# Substitutions in an antibody Fv against a nuclear transport factor 2 family protein

The target is a nuclear transport factor 2 family protein from Sphingomonadales.

Target sequence: MTNLTEFAQQWIDDWNSHVLERVLDHYSEDAEFRSPFAEKRTGNGIVKGKAALRNSWGPAFALRPNLKFTLKNCFVGHRTLAIHYSDELGREVIETLVFDENGKATFGSGCYA

Starting Fv, numbered sequentially along each chain: VH: QVQLQESGPGLVKPSETLSLTCSVSGGSSGPYYLTWIRQPPGKGLEWVGYISQDGKTNYNPSLKSRITISVAPSKNHFSLELTSMTAADTAVYYCARVEKNMFTPEVYWGQGTLVTVSS VL: DIVMTQSPVSLPVTPGEPASISCNSSQSLLVANGMNLLDWYLQKPGQSPKLMIYLAKYRKFGVPDRFSGSGSGTDFTLKISRVEAEDVGVYYCMQNLNGPETFGPGTRVDIK

Predicted starting complex, target first:
Amino acid sequence: MTNLTEFAQQWIDDWNSHVLERVLDHYSEDAEFRSPFAEKRTGNGIVKGKAALRNSWGPAFALRPNLKFTLKNCFVGHRTLAIHYSDELGREVIETLVFDENGKATFGSGCYA
Amino acid sequence: QVQLQESGPGLVKPSETLSLTCSVSGGSSGPYYLTWIRQPPGKGLEWVGYISQDGKTNYNPSLKSRITISVAPSKNHFSLELTSMTAADTAVYYCARVEKNMFTPEVYWGQGTLVTVSS
Amino acid sequence: DIVMTQSPVSLPVTPGEPASISCNSSQSLLVANGMNLLDWYLQKPGQSPKLMIYLAKYRKFGVPDRFSGSGSGTDFTLKISRVEAEDVGVYYCMQNLNGPETFGPGTRVDIK
Repeated sequence: MTNLTEFAQQWIDDWNSHVLERVLDHYSEDAEFRSPFAEKRTGNGIVKGKAALRNSWGPAFALRPNLKFTLKNCFVGHRTLAIHYSDELGREVIETLVFDENGKATFGSGCYA
Repeated sequence: QVQLQESGPGLVKPSETLSLTCSVSGGSSGPYYLTWIRQPPGKGLEWVGYISQDGKTNYNPSLKSRITISVAPSKNHFSLELTSMTAADTAVYYCARVEKNMFTPEVYWGQGTLVTVSS
Repeated sequence: DIVMTQSPVSLPVTPGEPASISCNSSQSLLVANGMNLLDWYLQKPGQSPKLMIYLAKYRKFGVPDRFSGSGSGTDFTLKISRVEAEDVGVYYCMQNLNGPETFGPGTRVDIK
């Protein structure tokens, strides 16, 4: 992955595929993810490691079979991407990703309106 | 704190219509649906139907022709009407709110109200 | 309709000992990404049912870790590693793959 703007659309497409491993393939083995919904699931809004991400995100497609993200905009920084999208219920989200030198996300944070 | 409370008659005559109301307070702003479940005395649970946030309903096919579920414009209560009551409809009736998010369901139940169909 | 069965019907247990409850569905509950649309509820005496386990294996937040769910497809198990007095009640499995959602007939867990 050499263009973070193209990555933003690919990330959206992979979530919309409902194939969990397509989403996870963008993340490093030691990635950290932060989200208020992770907090609701476990009492801890910080998820560390790809195995924990798989466990945390696995329910998404079963719980929301009509899940669909629509890309609105993205903002690019130094190995950093902020993706603005809406979901199928009209909820606005900013997902911030930080990448290592191999183009894998090592950090993610979901922020909600 | 999400709180649900059923109200309505405890006794209904055969062939009459049951009308129950569930008051709902609290709850997240995320997606949810409102549902009715019943339990005949000493028996298991039976799903009756639900109404989603957008007003769409889904009813148990075995009861479908007899069910109407609706929600108040204020969203602070919703109702069940069940027509043509028989002894087989005697049950504790529960209302529930199911909140959806990407990672976990939240399910909140009322305390239940006994409805007896008796001549 | 998807028919749900449970065994045993009644399970008297000694406090501190393990308990195991089986649930079987007439159709596979397996959907995408290895998830099974099977939930476990506990109805304690005189109370409304409460969700304990969702998607066959995920504990609701606040449910003690002595509860675990397993299984896939048509066969599912709820285990309690060390039964406590507060665990008494009727356990129901429920499928939510197809409406109408259907419950198993229940397994009554009681202290002997």

All structures and outcomes here come from computational prediction, and none has been checked by experiment.

## Round 1: VH P105K

What happens when lysine replaces this CDR-H3 proline?

Prediction: The variant is expected to bind more tightly. Proline rests against target L63, whereas lysine only grazes it. VH K100 now meets target L63, and VH F103 reaches target A60, so removing the rigid proline may let the loop settle differently. This becomes the parent sequence.

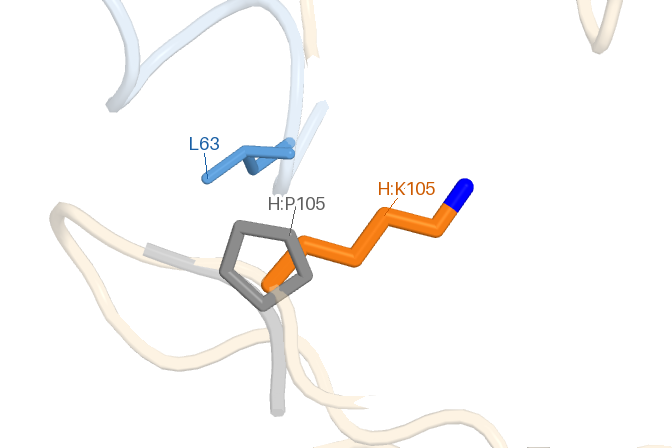
VH P105K beside target L63, with the old side chain gray, the new one orange and the target blue. Only one of the repeated predictions is pictured each time, with dashes for its possible hydrogen bonds; the text counts only contacts that most of the models share.

## Round 2: VH F103V

How does valine compare with phenylalanine in CDR-H3?

Prediction: It is far inferior by the score. Phenylalanine contacts target F33, F37, W57 and A60. Of these, valine keeps only F37, while meeting target R41 and S56. It is probably too short to fill this aromatic pocket.

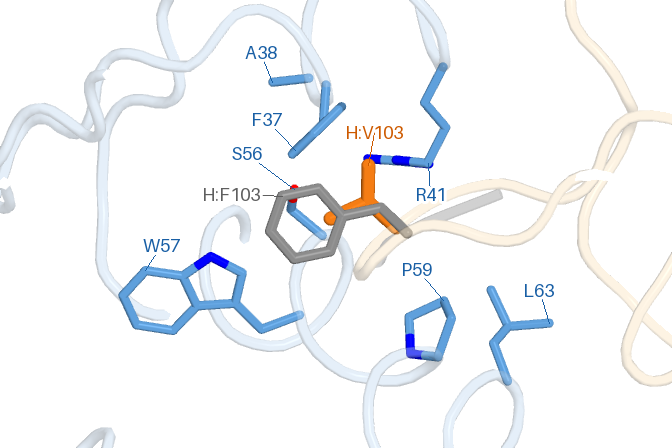
VH F103V with target F37, R41, S56 and W57.

## Round 3: VH F103E, VL Y58F, VL F61Y

What follows from a CDR-H3 charge and two aromatic swaps in CDR-L2?

Prediction: Modelled binding is much weaker. Glutamate hydrogen-bonds to target S35, S56 and the A38 backbone, but that may not repay burying a charge. VL F58 lacks the hydroxyl that bonded to the target N55 backbone, while VL Y61 keeps its predecessor's contacts.

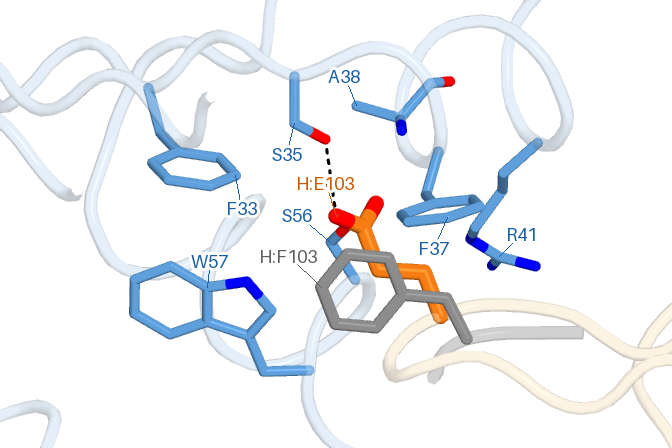
VH F103E among target S35, F37, S56 and W57.

## Round 4: VH P31D, VH S52N, VL N33H

How do polar substitutions across CDR-H1, CDR-H2 and CDR-L1 fare?

Prediction: Together they are inferior by the score. Aspartate largely gives up proline's contact with target R64 and L89, and VH 52 still has no stable partner. Histidine keeps asparagine's hydrogen bond to the target H18 backbone but loses the one to target L20.

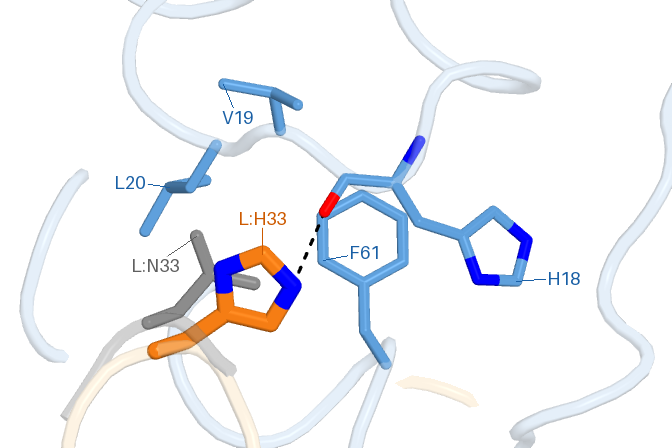
VL N33H near target H18, V19, L20 and F61.

## Round 5: VH S29W, VH N101V, VH F103Q

What does a CDR-H1 tryptophan do alongside two CDR-H3 substitutions?

Prediction: This design is expected to bind more weakly. Tryptophan newly reaches target F37 and K40, while valine leaves F37. Glutamine hydrogen-bonds to target S56 but loses target F33 and A60. The missing phenyl ring may outweigh the added contacts.

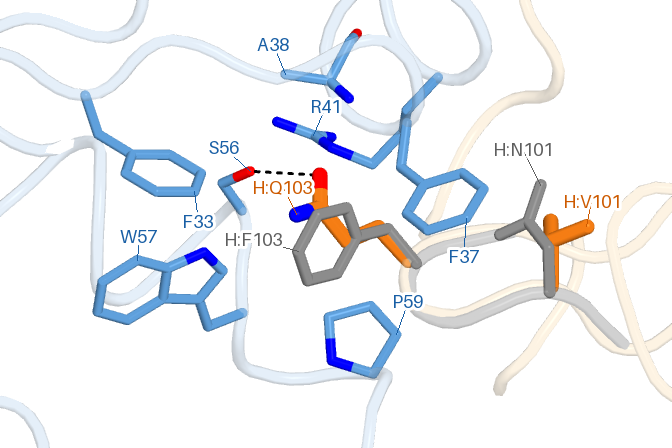
VH F103Q and N101V with target F33, F37, S56 and W57.

## Round 6: VL L55I

Does side-chain branching matter at this CDR-L2 position?

Prediction: Computed binding is essentially unchanged. Isoleucine retains target P59 and L63 while losing A62, which suggests that either aliphatic shape covers this nonpolar helix surface adequately. The parent sequence keeps leucine.

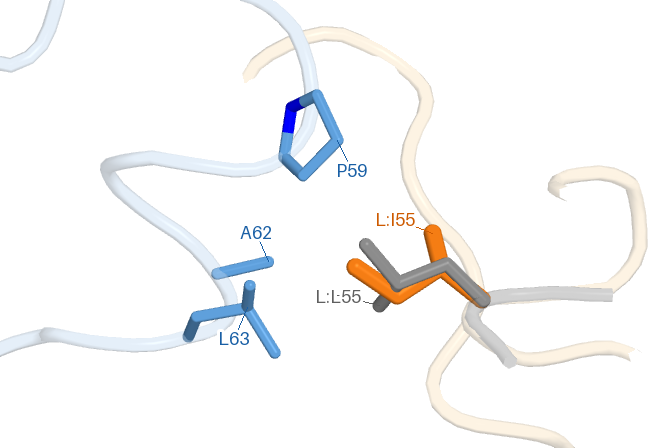
VL L55I against target P59, A62 and L63.

## Round 7: VH T104V, VL N33Y, VL F61T

What if CDR-L1 gains a ring, CDR-L2 loses one and CDR-H3 drops a hydroxyl?

Prediction: By the score, the result is far inferior. Tyrosine loses the bond to the target L20 backbone. Threonine trades phenylalanine's contact with target R41, T42 and G43 for a bond to the K40 backbone, and valine shifts from target R41 to F37 and K40. No single cause is isolated.

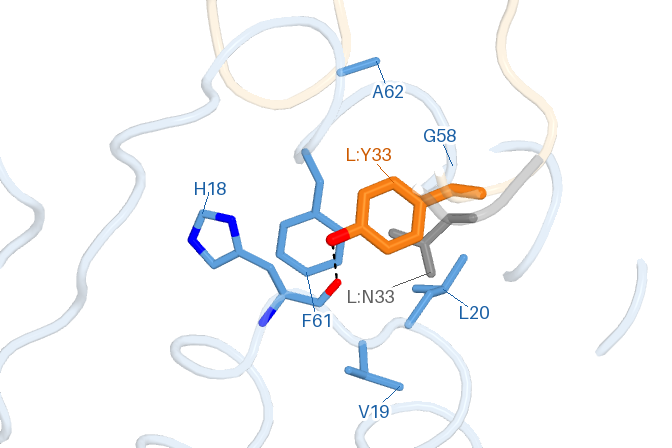
VL N33Y beside target H18, V19, L20 and F61.

## Round 8: VH N101E, VL Y58W, VL F61N

How does a CDR-H3 glutamate combine with a reshaped CDR-L2?

Prediction: The design scores about level with the parent sequence, which is retained. Glutamate adds salt bridges to target R64 and R91. Tryptophan preserves tyrosine's bond to the target N55 backbone and its contact with P59, while asparagine loses target G43. Gains and losses may cancel.

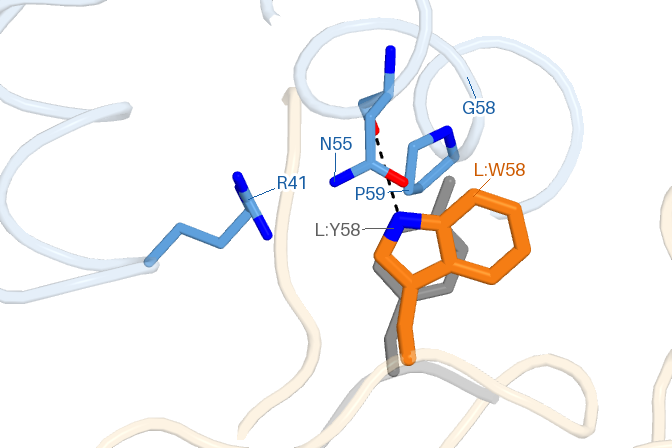
VL Y58W with target N55 and P59.

## Round 9: VL Y58G

What is the effect of removing this CDR-L2 side chain?

Prediction: The Fv is predicted to bind much more weakly. Glycine can neither cover target P59 nor reach the N55 backbone. VL N33 also loses its hold on target L20, so the tyrosine may help position the wider interface.

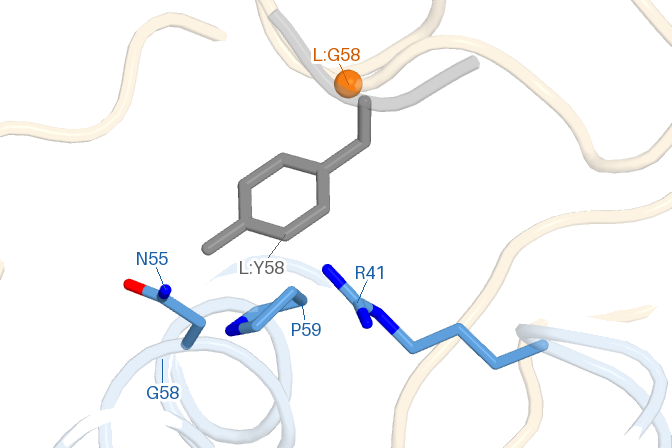
VL Y58G near target R41, N55, G58 and P59.

## Round 10: VH P31V, VL N33F, VL L37V

How do nonpolar substitutions in CDR-H1 and CDR-L1 perform?

Prediction: The combination is far inferior by the score. VH V31 keeps proline's partners, and VL V37 loses a marginal contact with target A62. Phenylalanine lies against target H18 and L20 but cannot hydrogen-bond to their backbone as asparagine does, a plausible cost.

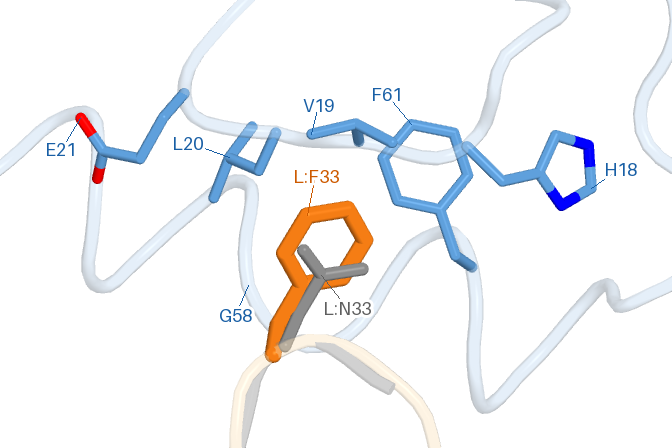
VL N33F among target H18, V19, L20 and F61.

## Round 11: VL N33Y, VL M35Y, VL Y54E

What comes of two CDR-L1 tyrosines and a framework glutamate?

Prediction: Much weaker binding is expected. The variant cannot be placed reliably, so its contacts offer no explanation. In the parent sequence, VL N33 bonds to target backbone and VL M35 lies on target G58 and A62, where rings might crowd.

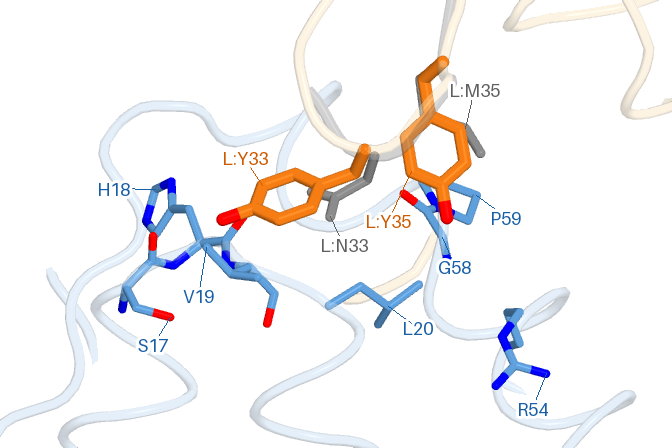
VL N33Y and M35Y, overlaid on the parent sequence's pose, near target H18, L20 and G58.

## Round 12: VL N33V, VL L55M, VL F61L

What happens with nonpolar, ringless replacements in CDR-L1 and CDR-L2?

Prediction: The score rates them far inferior. Valine forfeits the bonds to the backbone of target H18 and L20, and leucine slips from target R41 and T42 toward K40. Methionine keeps the previous contacts, making the other substitutions likelier causes.

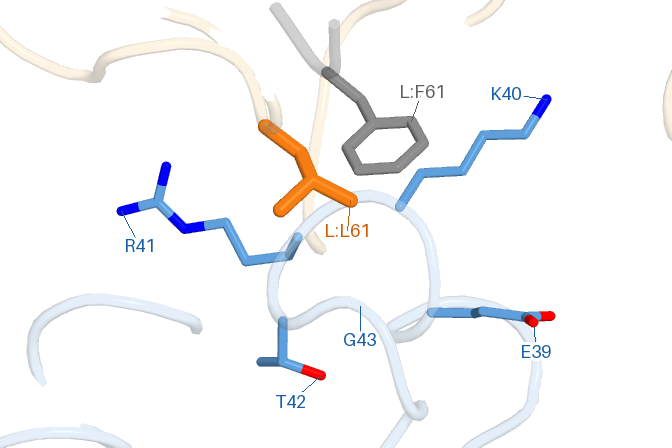
VL F61L beside target K40, R41, T42 and G43.

## Round 13: VH F103P, VH T104L, VL F61L

How does a CDR-H3 proline behave with two new leucines?

Prediction: This variant is modelled as binding far more weakly. Proline contacts only target S56, leaving the aromatic pocket, and neighbouring VH M102 loses target F69. VH L104 retains target R41, while VL L61 meets only target K40. The vacated pocket probably contributes.

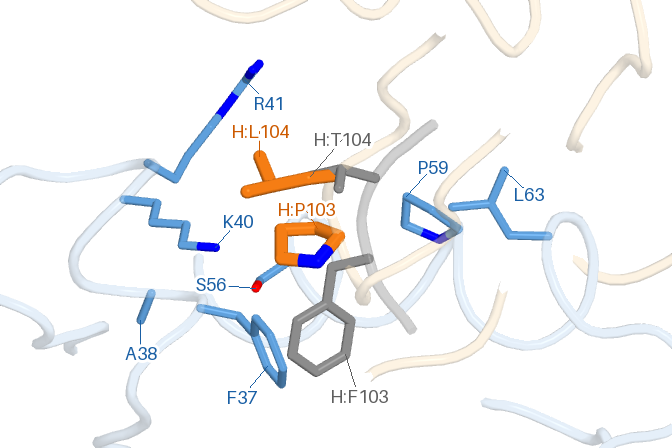
VH F103P and T104L with target F37, K40, R41 and S56.

## Round 14: VH S29Y

What does tyrosine do in place of this CDR-H1 serine?

Prediction: It is superior by the score. Serine has no stable partner, whereas tyrosine lies against target P36, F37 and Y112, and its backbone hydrogen-bonds to target R91. The added surface apparently outweighs losses elsewhere, including the backbone bond between VH M102 and target A60. The substitution joins the parent sequence.

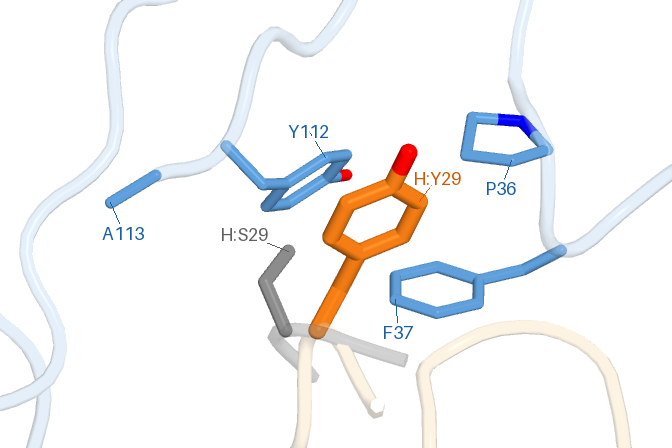
VH S29Y near target P36, F37 and Y112, with the old binder overlaid on the new pose.

## Round 15: VH P31A, VH Q53H, VH N101L

What results from a substitution in each VH loop?

Prediction: The set is expected to bind more tightly. Leucine keeps target F37 and adds K40, perhaps suiting their nonpolar surfaces better than asparagine. Alanine and histidine both leave target R91 and rest on L89, and VH Y29 exchanges target P36 and Y112 for K40. Credit cannot be divided, and all three enter the parent sequence.

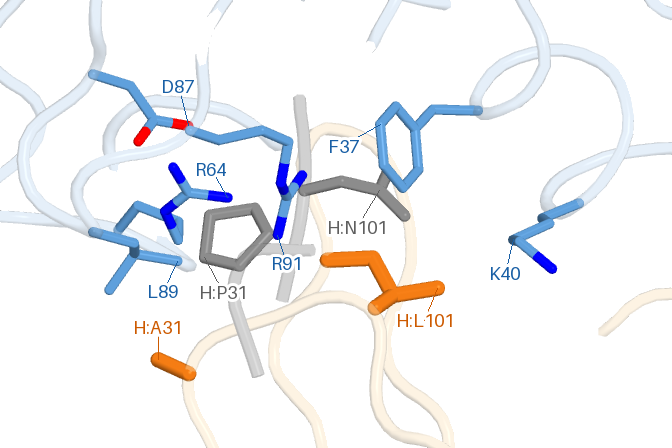
VH N101L and P31A with target F37, K40, L89 and R91.

## Round 16: VH F103H

How does a smaller, polar ring compare in CDR-H3?

Prediction: Histidine is inferior by the score. It keeps target F37 and W57 and bonds to the S56 backbone, but loses target F33, R41 and A60. The pocket seems to value nonpolar coverage above an added hydrogen bond.

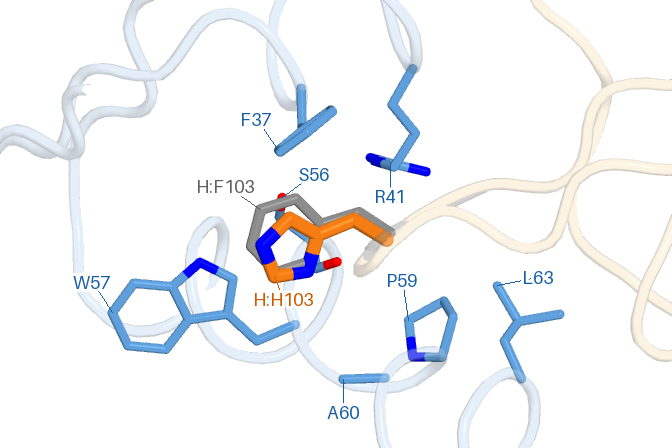
VH F103H among target F37, S56, W57 and A60.

## Round 17: VH F103E, VL L55Y, VL Y58L

What if the pocket receives glutamate while leucine and tyrosine swap places in CDR-L2?

Prediction: Computed binding is far weaker. No dependable arrangement emerges, so the new contacts are unknown. Removing both the pocket's phenylalanine and the tyrosine that bonds to target N55 is a plausible cause.

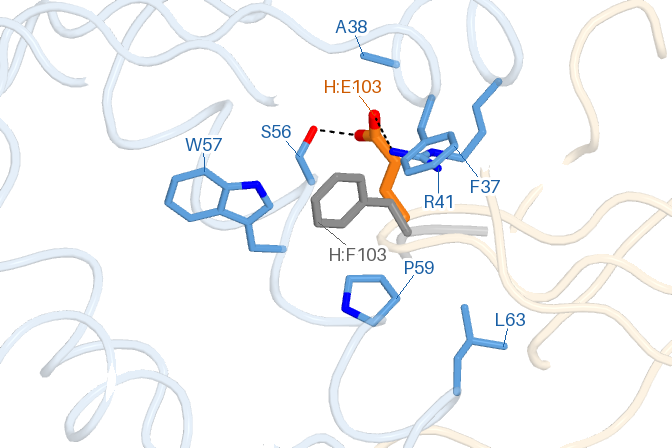
VH F103E with target F37, R41, S56 and W57.

## The final design and what the target wants

The best design comes from round 15 and carries VH S29Y, P31A, Q53H, N101L and P105K. It is predicted to bind much more tightly than the starting Fv, with a confidently modelled interface.

Final sequence: VH: QVQLQESGPGLVKPSETLSLTCSVSGGSYGAYYLTWIRQPPGKGLEWVGYISHDGKTNYNPSLKSRITISVAPSKNHFSLELTSMTAADTAVYYCARVEKLMFTKEVYWGQGTLVTVSS VL: DIVMTQSPVSLPVTPGEPASISCNSSQSLLVANGMNLLDWYLQKPGQSPKLMIYLAKYRKFGVPDRFSGSGSGTDFTLKISRVEAEDVGVYYCMQNLNGPETFGPGTRVDIK

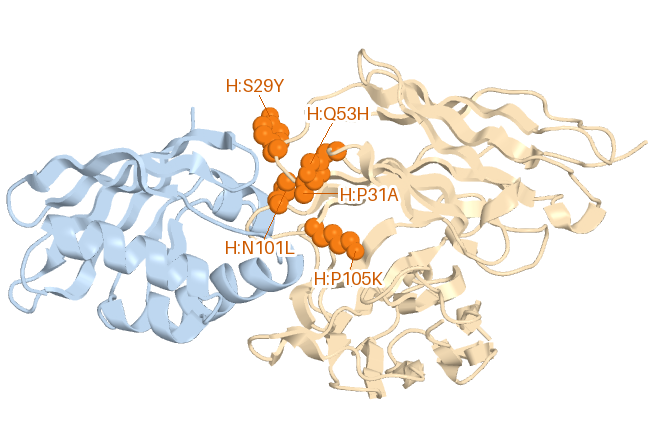
The final complex, with the target pale blue, the binder pale orange and the substituted side chains as orange spheres.

The predictions favor a hydrophobic CDR-H3 core. Phenylalanine at VH 103 fills the pocket formed by target F33, F37 and W57, while VH M102, never varied, contacts target W15, L67 and F69. Around this core they favor tyrosine at VH 29, lysine over proline at VH 105, and VH A31, H53 and L101 as a group.

In VL, they favor an aromatic hydrogen-bond donor at 58, facing target N55 and P59, and either leucine or isoleucine at 55. Asparagine at VL 33 appears worth keeping for its bonds to the target backbone, although it is only ever replaced alongside other residues.

The clearest things to avoid are a small or polar residue at VH 103 and removal of the VL 58 side chain. New hydrogen bonds or salt bridges do not guarantee tighter predicted binding.